# Reading a Charged Patch with One Aromatic Ring: Swaps on a CutA Minibinder

One phenylalanine stands out at this site. Around it the target shows mostly lysines, glutamates and small polar residues, so a binder here has to satisfy many charges and also find a place for greasy side chains. The target is the divalent-cation tolerance protein CutA from an Acidobacteriota bacterium. The binder is an 82-residue minibinder that makes nearly all its contacts through two helices.

Target sequence: MKSEAIVVLTTAPNIKEGETLAQKIIKSKLAACVQVLPPMKSFYWWENDVQIDSEHLLLIKTLSVKFSELKEFIQANHSYDVPEIIALKASDVAENYLVWMKNYLSE

Starting binder sequence: GKLMRIIILTIAIAEVKEILAPIKARIEVLFNELVKQDPSTEEGARKDAELRAEMRPEYRKAFTAKTELVILKRQLRRVERQ

Folding the sequences together gives this model.
Amino acid sequence: MKSEAIVVLTTAPNIKEGETLAQKIIKSKLAACVQVLPPMKSFYWWENDVQIDSEHLLLIKTLSVKFSELKEFIQANHSYDVPEIIALKASDVAENYLVWMKNYLSE
Amino acid sequence: GKLMRIIILTIAIAEVKEILAPIKARIEVLFNELVKQDPSTEEGARKDAELRAEMRPEYRKAFTAKTELVILKRQLRRVERQ
Repeated sequence: MKSEAIVVLTTAPNIKEGETLAQKIIKSKLAACVQVLPPMKSFYWWENDVQIDSEHLLLIKTLSVKFSELKEFIQANHSYDVPEIIALKASDVAENYLVWMKNYLSE
Repeated sequence: GKLMRIIILTIAIAEVKEILAPIKARIEVLFNELVKQDPSTEEGARKDAELRAEMRPEYRKAFTAKTELVILKRQLRRVERQ
């Protein structure tokens, strides 16, 4: 089965943790690119009320074959007890970019 | 009473954190070895695979412990609100 390109979404509570996570993900070849976005407001339901936090979104560009290991890495290394981890399938990827991703990830 | 329940839950949380700490330390050691491997070589690829296989059960143990922390922390917050 061919591995498809995906974008995995997760968050970090501050820039230092976001950058540390991104570096580890890249160095361990779990993703080809990680972007850490500027602070955003997150609104979610927790303990019978709406919570508001400031967080950084991480956009993790990788292949579907890496998702299971990436998920386990994030769960183990994230400061949150229950981190957000959502994979989005890329419908199309520019050919040279996909080749670059596959070469780094040894796929 | 309320105070005794808080003490019991606080101790339980500390005990799970004590279980989690060596798991995290083991993961860090394995991760540091993993990033040294050159997977473009046959030996590096073999060692890389071995390290990832060794890390996988540690990740699962960490997930189990973190799940227990979620449950205990929720219980503690509920008692504190009473």

Structures and outcomes alike are computed, not measured, and real binding may differ.

The phenylalanine is target Phe73. In the starting model, binder helix 1 lays Phe31 against it and against target Lys24 and Ser28. Helix 2 adds Tyr59, which covers target Glu72, Phe73 and Ala76, and a row of basic residues facing target acids. Each candidate below carries one or two swaps and is compared with the parent sequence, meaning the best design so far.

## Candidate 1: F31D and Y59K

For the binder carrying F31D and Y59K, the predicted association with the target is strongly disfavored relative to the parent sequence. Phe31 and Tyr59 both touch target Phe73 in the parent, and the model cannot place either replacement reliably. A likely reason is the loss of two aromatic surfaces at once, though the pair cannot be separated. The parent stays unchanged.

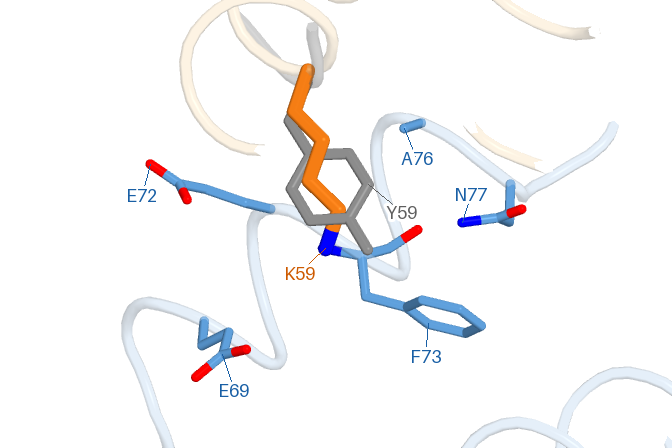
Y59K, with the old side chain in gray, the new one in orange and target residues including Glu72, Phe73 and Ala76 in blue, the variant being laid onto the earlier design's pose. Only one of the repeated predictions is pictured each time, with dashes for its possible hydrogen bonds; the description keeps to bonds found in a majority of the models.

## Candidate 2: V35I and A62V

Predicted binding by the V35I and A62V variant surpasses that of the parent sequence. Residue 35, on helix 1, rests on target Lys27 before and after; residue 62, on helix 2, likewise keeps its contact with target Ala76. Val70 loses its touch on target Val82. Both new side chains are slightly larger and still nonpolar, which may fill the contact better. Both swaps carry forward into the parent.

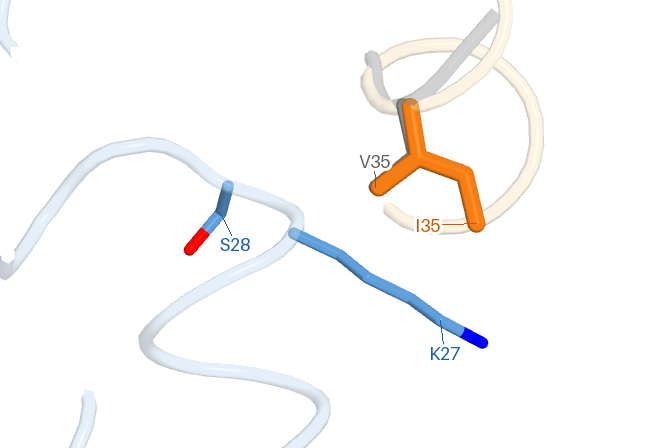
V35I on helix 1, shown with target Lys27 and Ser28.

## Candidate 3: F31N and L34R

As far as binding the target goes, F31N with L34R is predicted to be neutral. Asn31 gives up the packing on target Lys24, Ser28 and Phe73 for a hydrogen bond to Ser28. Arg34 adds one to the Ser28 backbone, where Leu34 made little contact. Elsewhere, the Glu28 salt bridge with target Lys24 and the Pro39 contact with target Lys29 disappear, while Ile35 shifts from Lys27 to Ser28. The new polar contacts may offset the lost ones. The parent stays as it was.

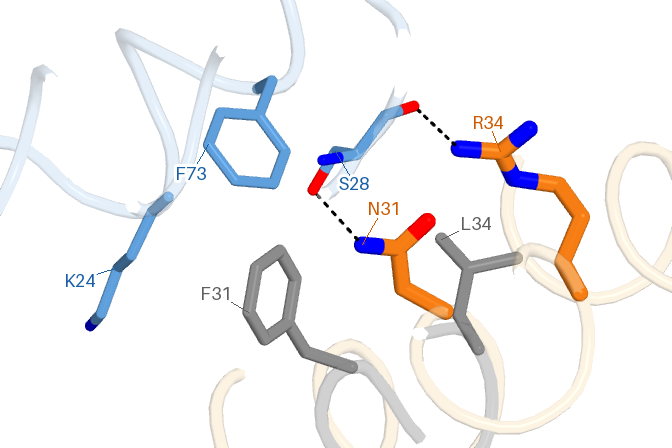
F31N and L34R, shown with target Lys24, Ser28 and Phe73.

## Candidate 4: E28D and F63D

The E28D and F63D variant may well bind the target less tightly than the parent sequence, the model predicts. Glu28 forms a salt bridge with target Lys24; Asp28 keeps the charge but scarcely reaches it, probably because it is shorter. Phe63 packs against target Gln75, and Asp63 all but loses that contact. The Arg81 salt bridge with target Glu47 also goes. Neither swap can be blamed alone, and neither is kept.

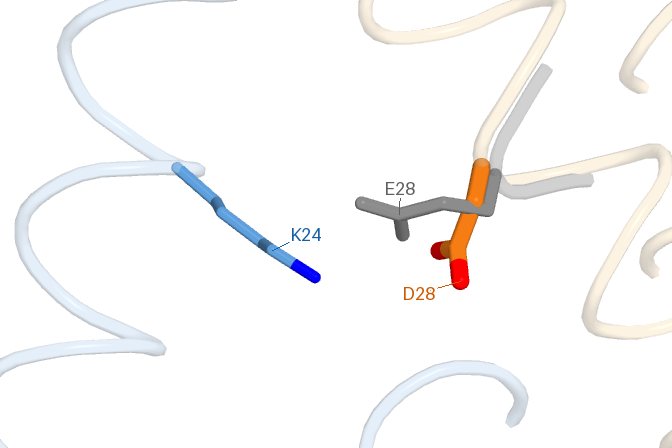
E28D on helix 1, shown with target Lys24.

## Candidate 5: R60K

For the binder carrying R60K, the predicted association with the target is on par with the parent sequence. Arg60, on helix 2, pairs with target Glu72, whereas Lys60 has only slight contact with it. The charge is the same, so the level result suggests that this particular salt bridge adds little in the model. The parent keeps Arg60.

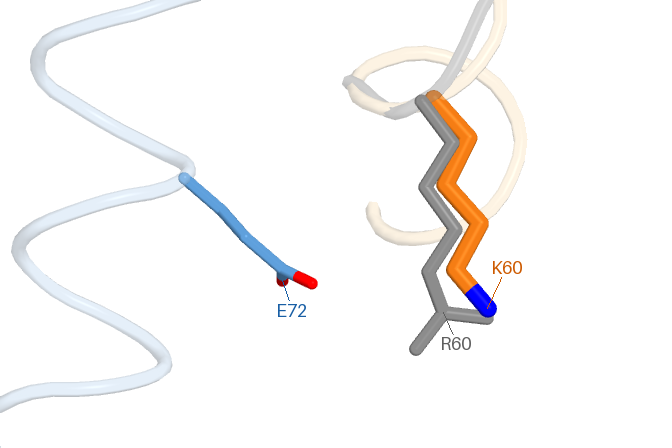
R60K on helix 2, shown with target Glu72.

## Candidate 6: F31W and R52Y

Predicted binding by the F31W and R52Y variant trails that of the parent sequence by a wide margin. Arg52, on helix 2, hydrogen-bonds to the backbone of target Ser28 and forms a salt bridge with target Glu69. Tyrosine has no positive charge to offer Glu69, and tryptophan is bulkier than the phenylalanine it replaces. Either could be at fault; the model settles on no dependable position for the new side chains. Neither swap is kept.

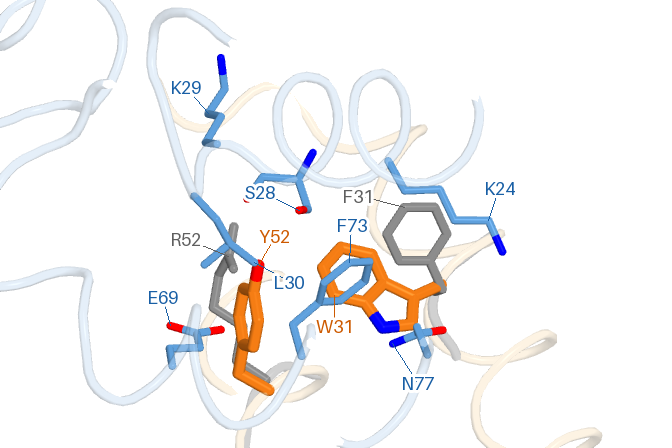
F31W and R52Y, shown with target residues including Lys24, Ser28, Glu69 and Phe73, the variant laid onto the earlier design's pose.

## Candidate 7: K66L and L69N

As far as binding the target goes, K66L with L69N is predicted to be severely detrimental. Lys66 is a busy residue: it hydrogen-bonds to the backbone of target Gln75, His78 and Tyr80 and lies against Asp81. Leucine's side chain can make no hydrogen bonds, which probably matters here. Leu69 has only a marginal contact with Asp81, but the effect of L69N is not isolated. The new contacts are too uncertain to read, and the parent stands.

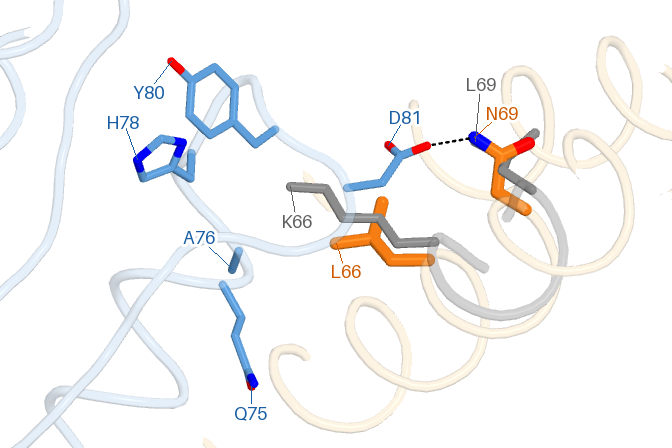
K66L and L69N, shown with target Gln75, Ala76, His78, Tyr80 and Asp81.

## Candidate 8: F31H

Taken alone, the F31H variant may well bind the target less tightly than the parent sequence, by the model's prediction. This candidate tests position 31 by itself. His31 still packs on target Lys24 but no longer on Ser28 or Phe73. Histidine is aromatic, yet smaller and more polar than phenylalanine, which may explain the weaker cover. Phe31 remains in the parent.

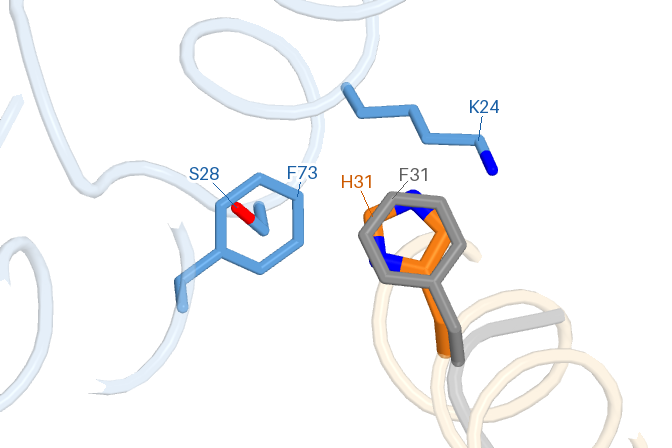
F31H on helix 1, shown with target Lys24, Ser28 and Phe73.

## Candidate 9: I35R and K66Q

For the binder carrying I35R and K66Q, the predicted association with the target is strongly disfavored relative to the parent sequence. Ile35 sits on target Lys27, so arginine brings a positive charge towards another. Gln66 can still hydrogen-bond but lacks lysine's charge near target Asp81. Either change might hurt, and the interface is no longer modelled with confidence. The parent is unchanged.

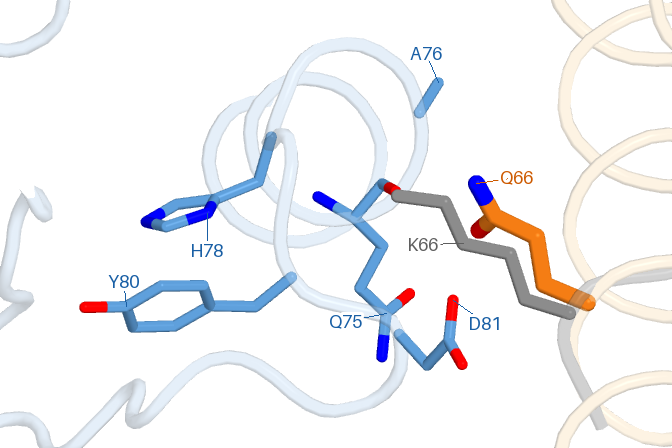
K66Q on helix 2, shown with target residues including Gln75, His78, Tyr80 and Asp81, the variant laid onto the earlier design's pose.

## Candidate 10: I27F and Y59R

Predicted binding by the I27F and Y59R variant falls far short of that of the parent sequence. Ile27, on helix 1, only grazes target Asn77, while Tyr59 covers Glu72, Phe73 and Ala76. Arginine could in principle pair with Glu72, but it gives up the aromatic ring beside Phe73, a plausible cause. No trustworthy placement emerges for either new residue, and the parent stays put.

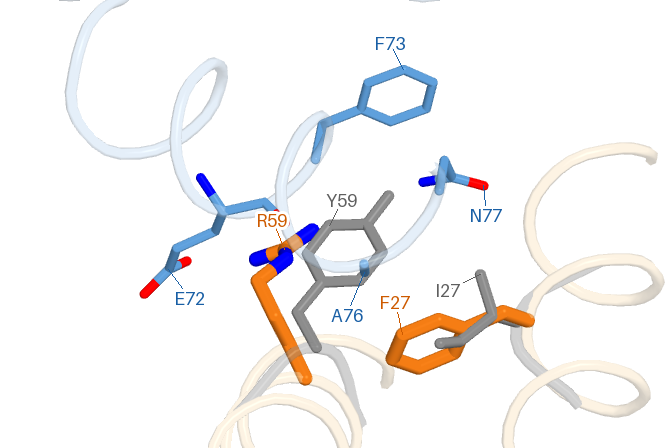
I27F and Y59R, shown with target Glu72, Phe73, Ala76 and Asn77, the variant laid onto the earlier design's pose.

## Candidate 11: L34F and Y59K

As far as binding the target goes, L34F with Y59K is predicted to be highly detrimental. Leu34 makes only faint contact with target Ser28, whereas Tyr59 holds its three-residue contact. Lysine, like arginine, has no ring to set against Phe73, which may again be the trouble, though L34F is not tested apart. The model gives no reliable interface, and both swaps are dropped.

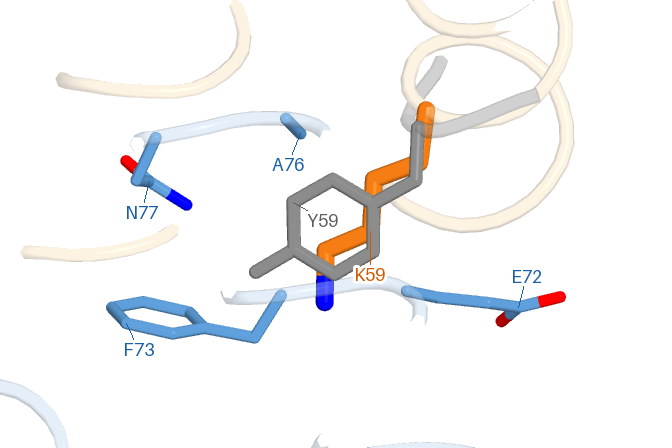
Y59K on helix 2, shown with target Glu72, Phe73, Ala76 and Asn77, the variant laid onto the earlier design's pose.

## Candidate 12: P57V

Taken alone, the P57V variant may well bind the target more tightly than the parent sequence, according to the prediction. Residue 57 lies on helix 2 and has no lasting target contact before or after, so any benefit is indirect. Proline generally fits poorly within a helix, and valine may relieve that. Nearby, Leu34 now packs on target Ser28 and Arg56 on target Glu69, while Pro39 lets go of Lys29. P57V joins the parent.

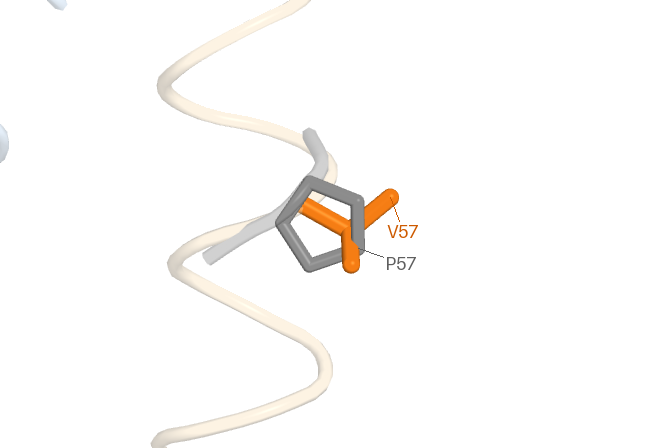
P57V on helix 2, with no target residue close enough to be drawn.

## Candidate 13: R52E and K73E

For the binder carrying R52E and K73E, the predicted association with the target is strongly disfavored relative to the parent sequence. Arg52 pairs with target Glu69, and Lys73 with target Asp81. Both swaps reverse the charge, setting acid against acid, and repulsion is the likely reason. The two effects cannot be divided, and the new side chains have no settled position. The parent holds.

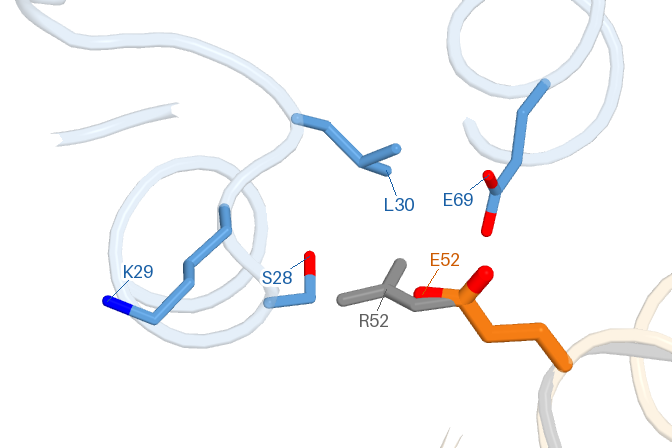
R52E on helix 2, shown with target Ser28, Lys29, Leu30 and Glu69, the variant laid onto the earlier design's pose.

## Candidate 14: I35V and R56K

Predicted binding by the I35V and R56K variant trails that of the parent sequence. Val35 keeps its contact with target Lys27. Arg56 hydrogen-bonds to target Ser68, packs on Glu69 and forms a salt bridge with Glu72; Lys56 merely packs on Glu72. Leu34 also leaves Ser28, and Arg60 loses its salt bridge with Glu72. Arginine's greater capacity for hydrogen bonds may count at 56, but the pair is not separated. Neither swap is kept.

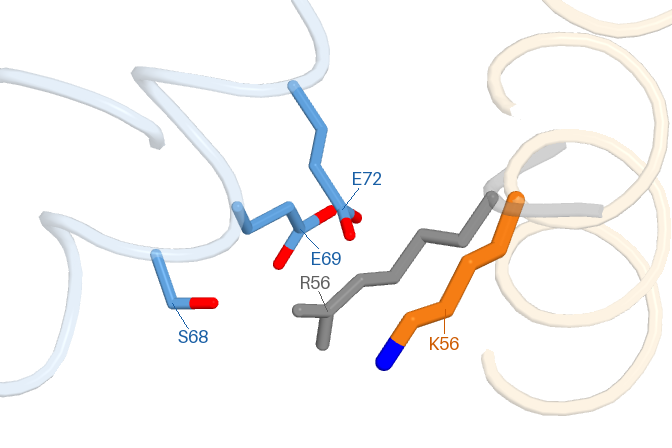
R56K on helix 2, shown with target Ser68, Glu69 and Glu72.

## Candidate 15: F63L and L69K

As far as binding the target goes, F63L with L69K is predicted to be beneficial. Leu63 still packs on target Gln75, despite losing the ring. Lys69 gains a salt bridge with target Asp81, which Leu69 scarcely met. That opposite-charge pairing is a reasonable explanation, though the share of each swap is unknown. Both enter the parent.

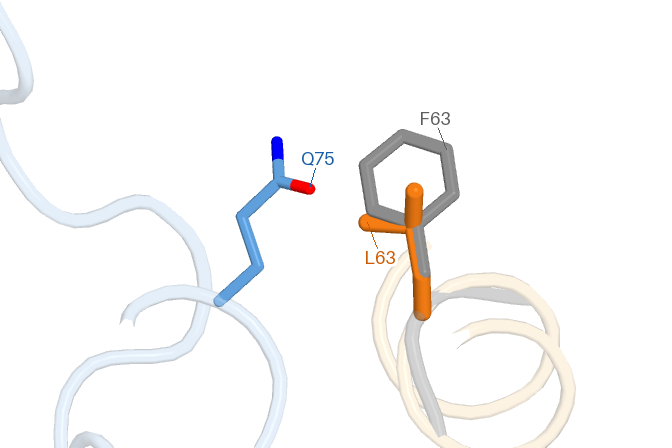
F63L on helix 2, shown with target Gln75.

## Candidate 16: F31L and R77Q

The F31L and R77Q variant may well bind the target less tightly than the parent sequence, the model predicts. In the current parent, Phe31 packs on target Lys24 and Ser28; Leu31 keeps only Lys24. Arg77, on helix 2, forms a salt bridge with target Glu47, while uncharged Gln77 just brushes Trp46. Lost charge pairing and lost aromatic surface are both possible causes. The parent does not change.

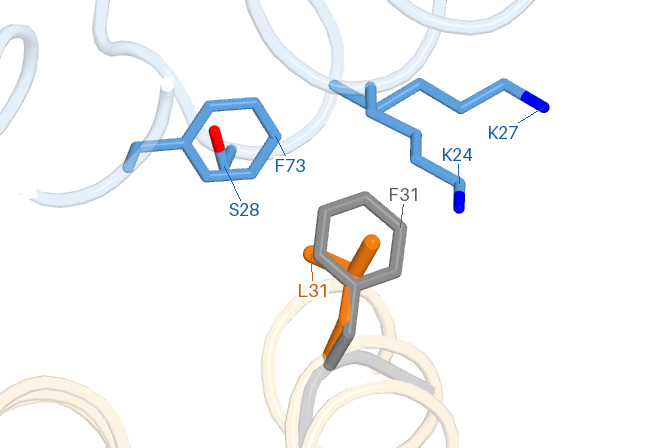
F31L on helix 1, shown with target Lys24, Lys27, Ser28 and Phe73.

## Candidate 17: F31V

For the binder carrying only F31V, the predicted association with the target is strongly disfavored relative to the parent sequence. Val31 leaves Lys24 and makes only fleeting contact with Ser28 and Phe73, probably because it is too small. Arg56 also loses its contacts with target Ser68, Glu69 and Glu72, so the disturbance reaches helix 2. Phe31 stays in the parent.

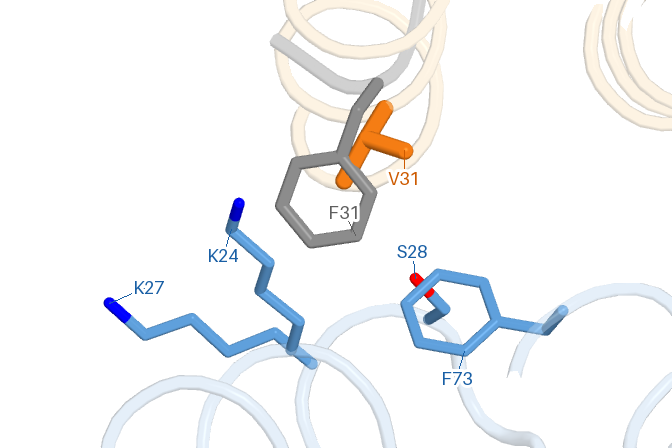
F31V on helix 1, shown with target Lys24, Lys27, Ser28 and Phe73.

## Candidate 18: F31N and R60I

Predicted binding by the F31N and R60I variant trails that of the parent sequence by a large margin. Asparagine offers less nonpolar surface than Phe31, and isoleucine cannot form Arg60's salt bridge with target Glu72. Which loss matters more is unclear, since the modelled interface is not dependable. Neither swap is carried forward.

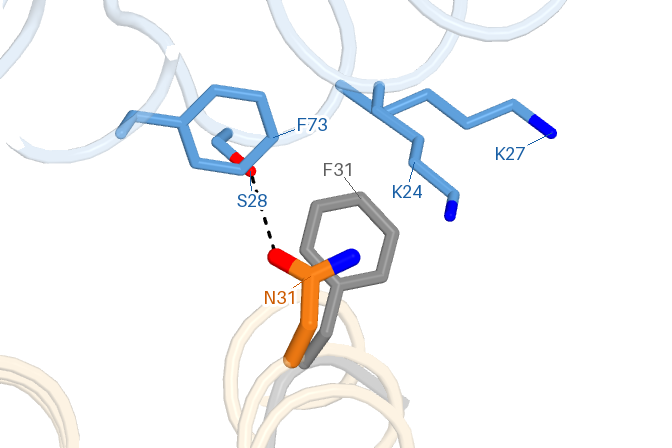
F31N on helix 1, shown with target Lys24, Lys27, Ser28 and Phe73.

## The Resulting Design

The best design is the parent left by F63L and L69K. It also carries V35I, A62V and P57V, and its predicted binding is far better than that of the starting binder.

Final binder sequence: GKLMRIIILTIAIAEVKEILAPIKARIEVLFNELIKQDPSTEEGARKDAELRAEMRVEYRKVLTAKTEKVILKRQLRRVERQ

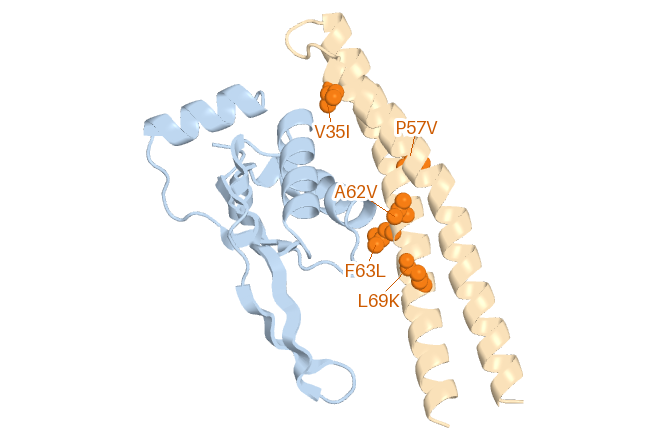
The whole final complex, with the target in pale blue, the binder in pale orange and the side chains that differ from the start as orange spheres.

## What This Target Wants from a Binder

The predictions favor an aromatic anchor on each helix. At position 31, phenylalanine is never bettered: histidine and valine lose on their own, and aspartate, tryptophan and leucine lose in pairs. Asparagine draws level only alongside L34R. At 59, tyrosine covers target Glu72, Phe73 and Ala76, and every candidate with lysine or arginine there fares far worse, always with a second swap present.

Around those anchors, the predictions favor basic side chains facing target acids: Arg52 towards Glu69, Arg56 towards Glu69 and Glu72, Lys69 and Lys73 towards Asp81, and Arg77 towards Glu47. Lys66 also serves the backbone of Gln75, His78 and Tyr80. The support for each comes from paired swaps, so it is suggestive. Arg60 looks less critical, since lysine does as well. On helix 1, Glu28 suits target Lys24, and shortening it is a risk not tested alone.

Modest nonpolar residues suit the remaining contacts: isoleucine at 35, valine at 62 and leucine at 63. Position 57 is a reminder that a residue away from the target can still matter.

What to avoid, on these predictions, is a small or polar replacement for Phe31, the loss of Tyr59's ring, and acidic side chains facing Glu69 or Asp81.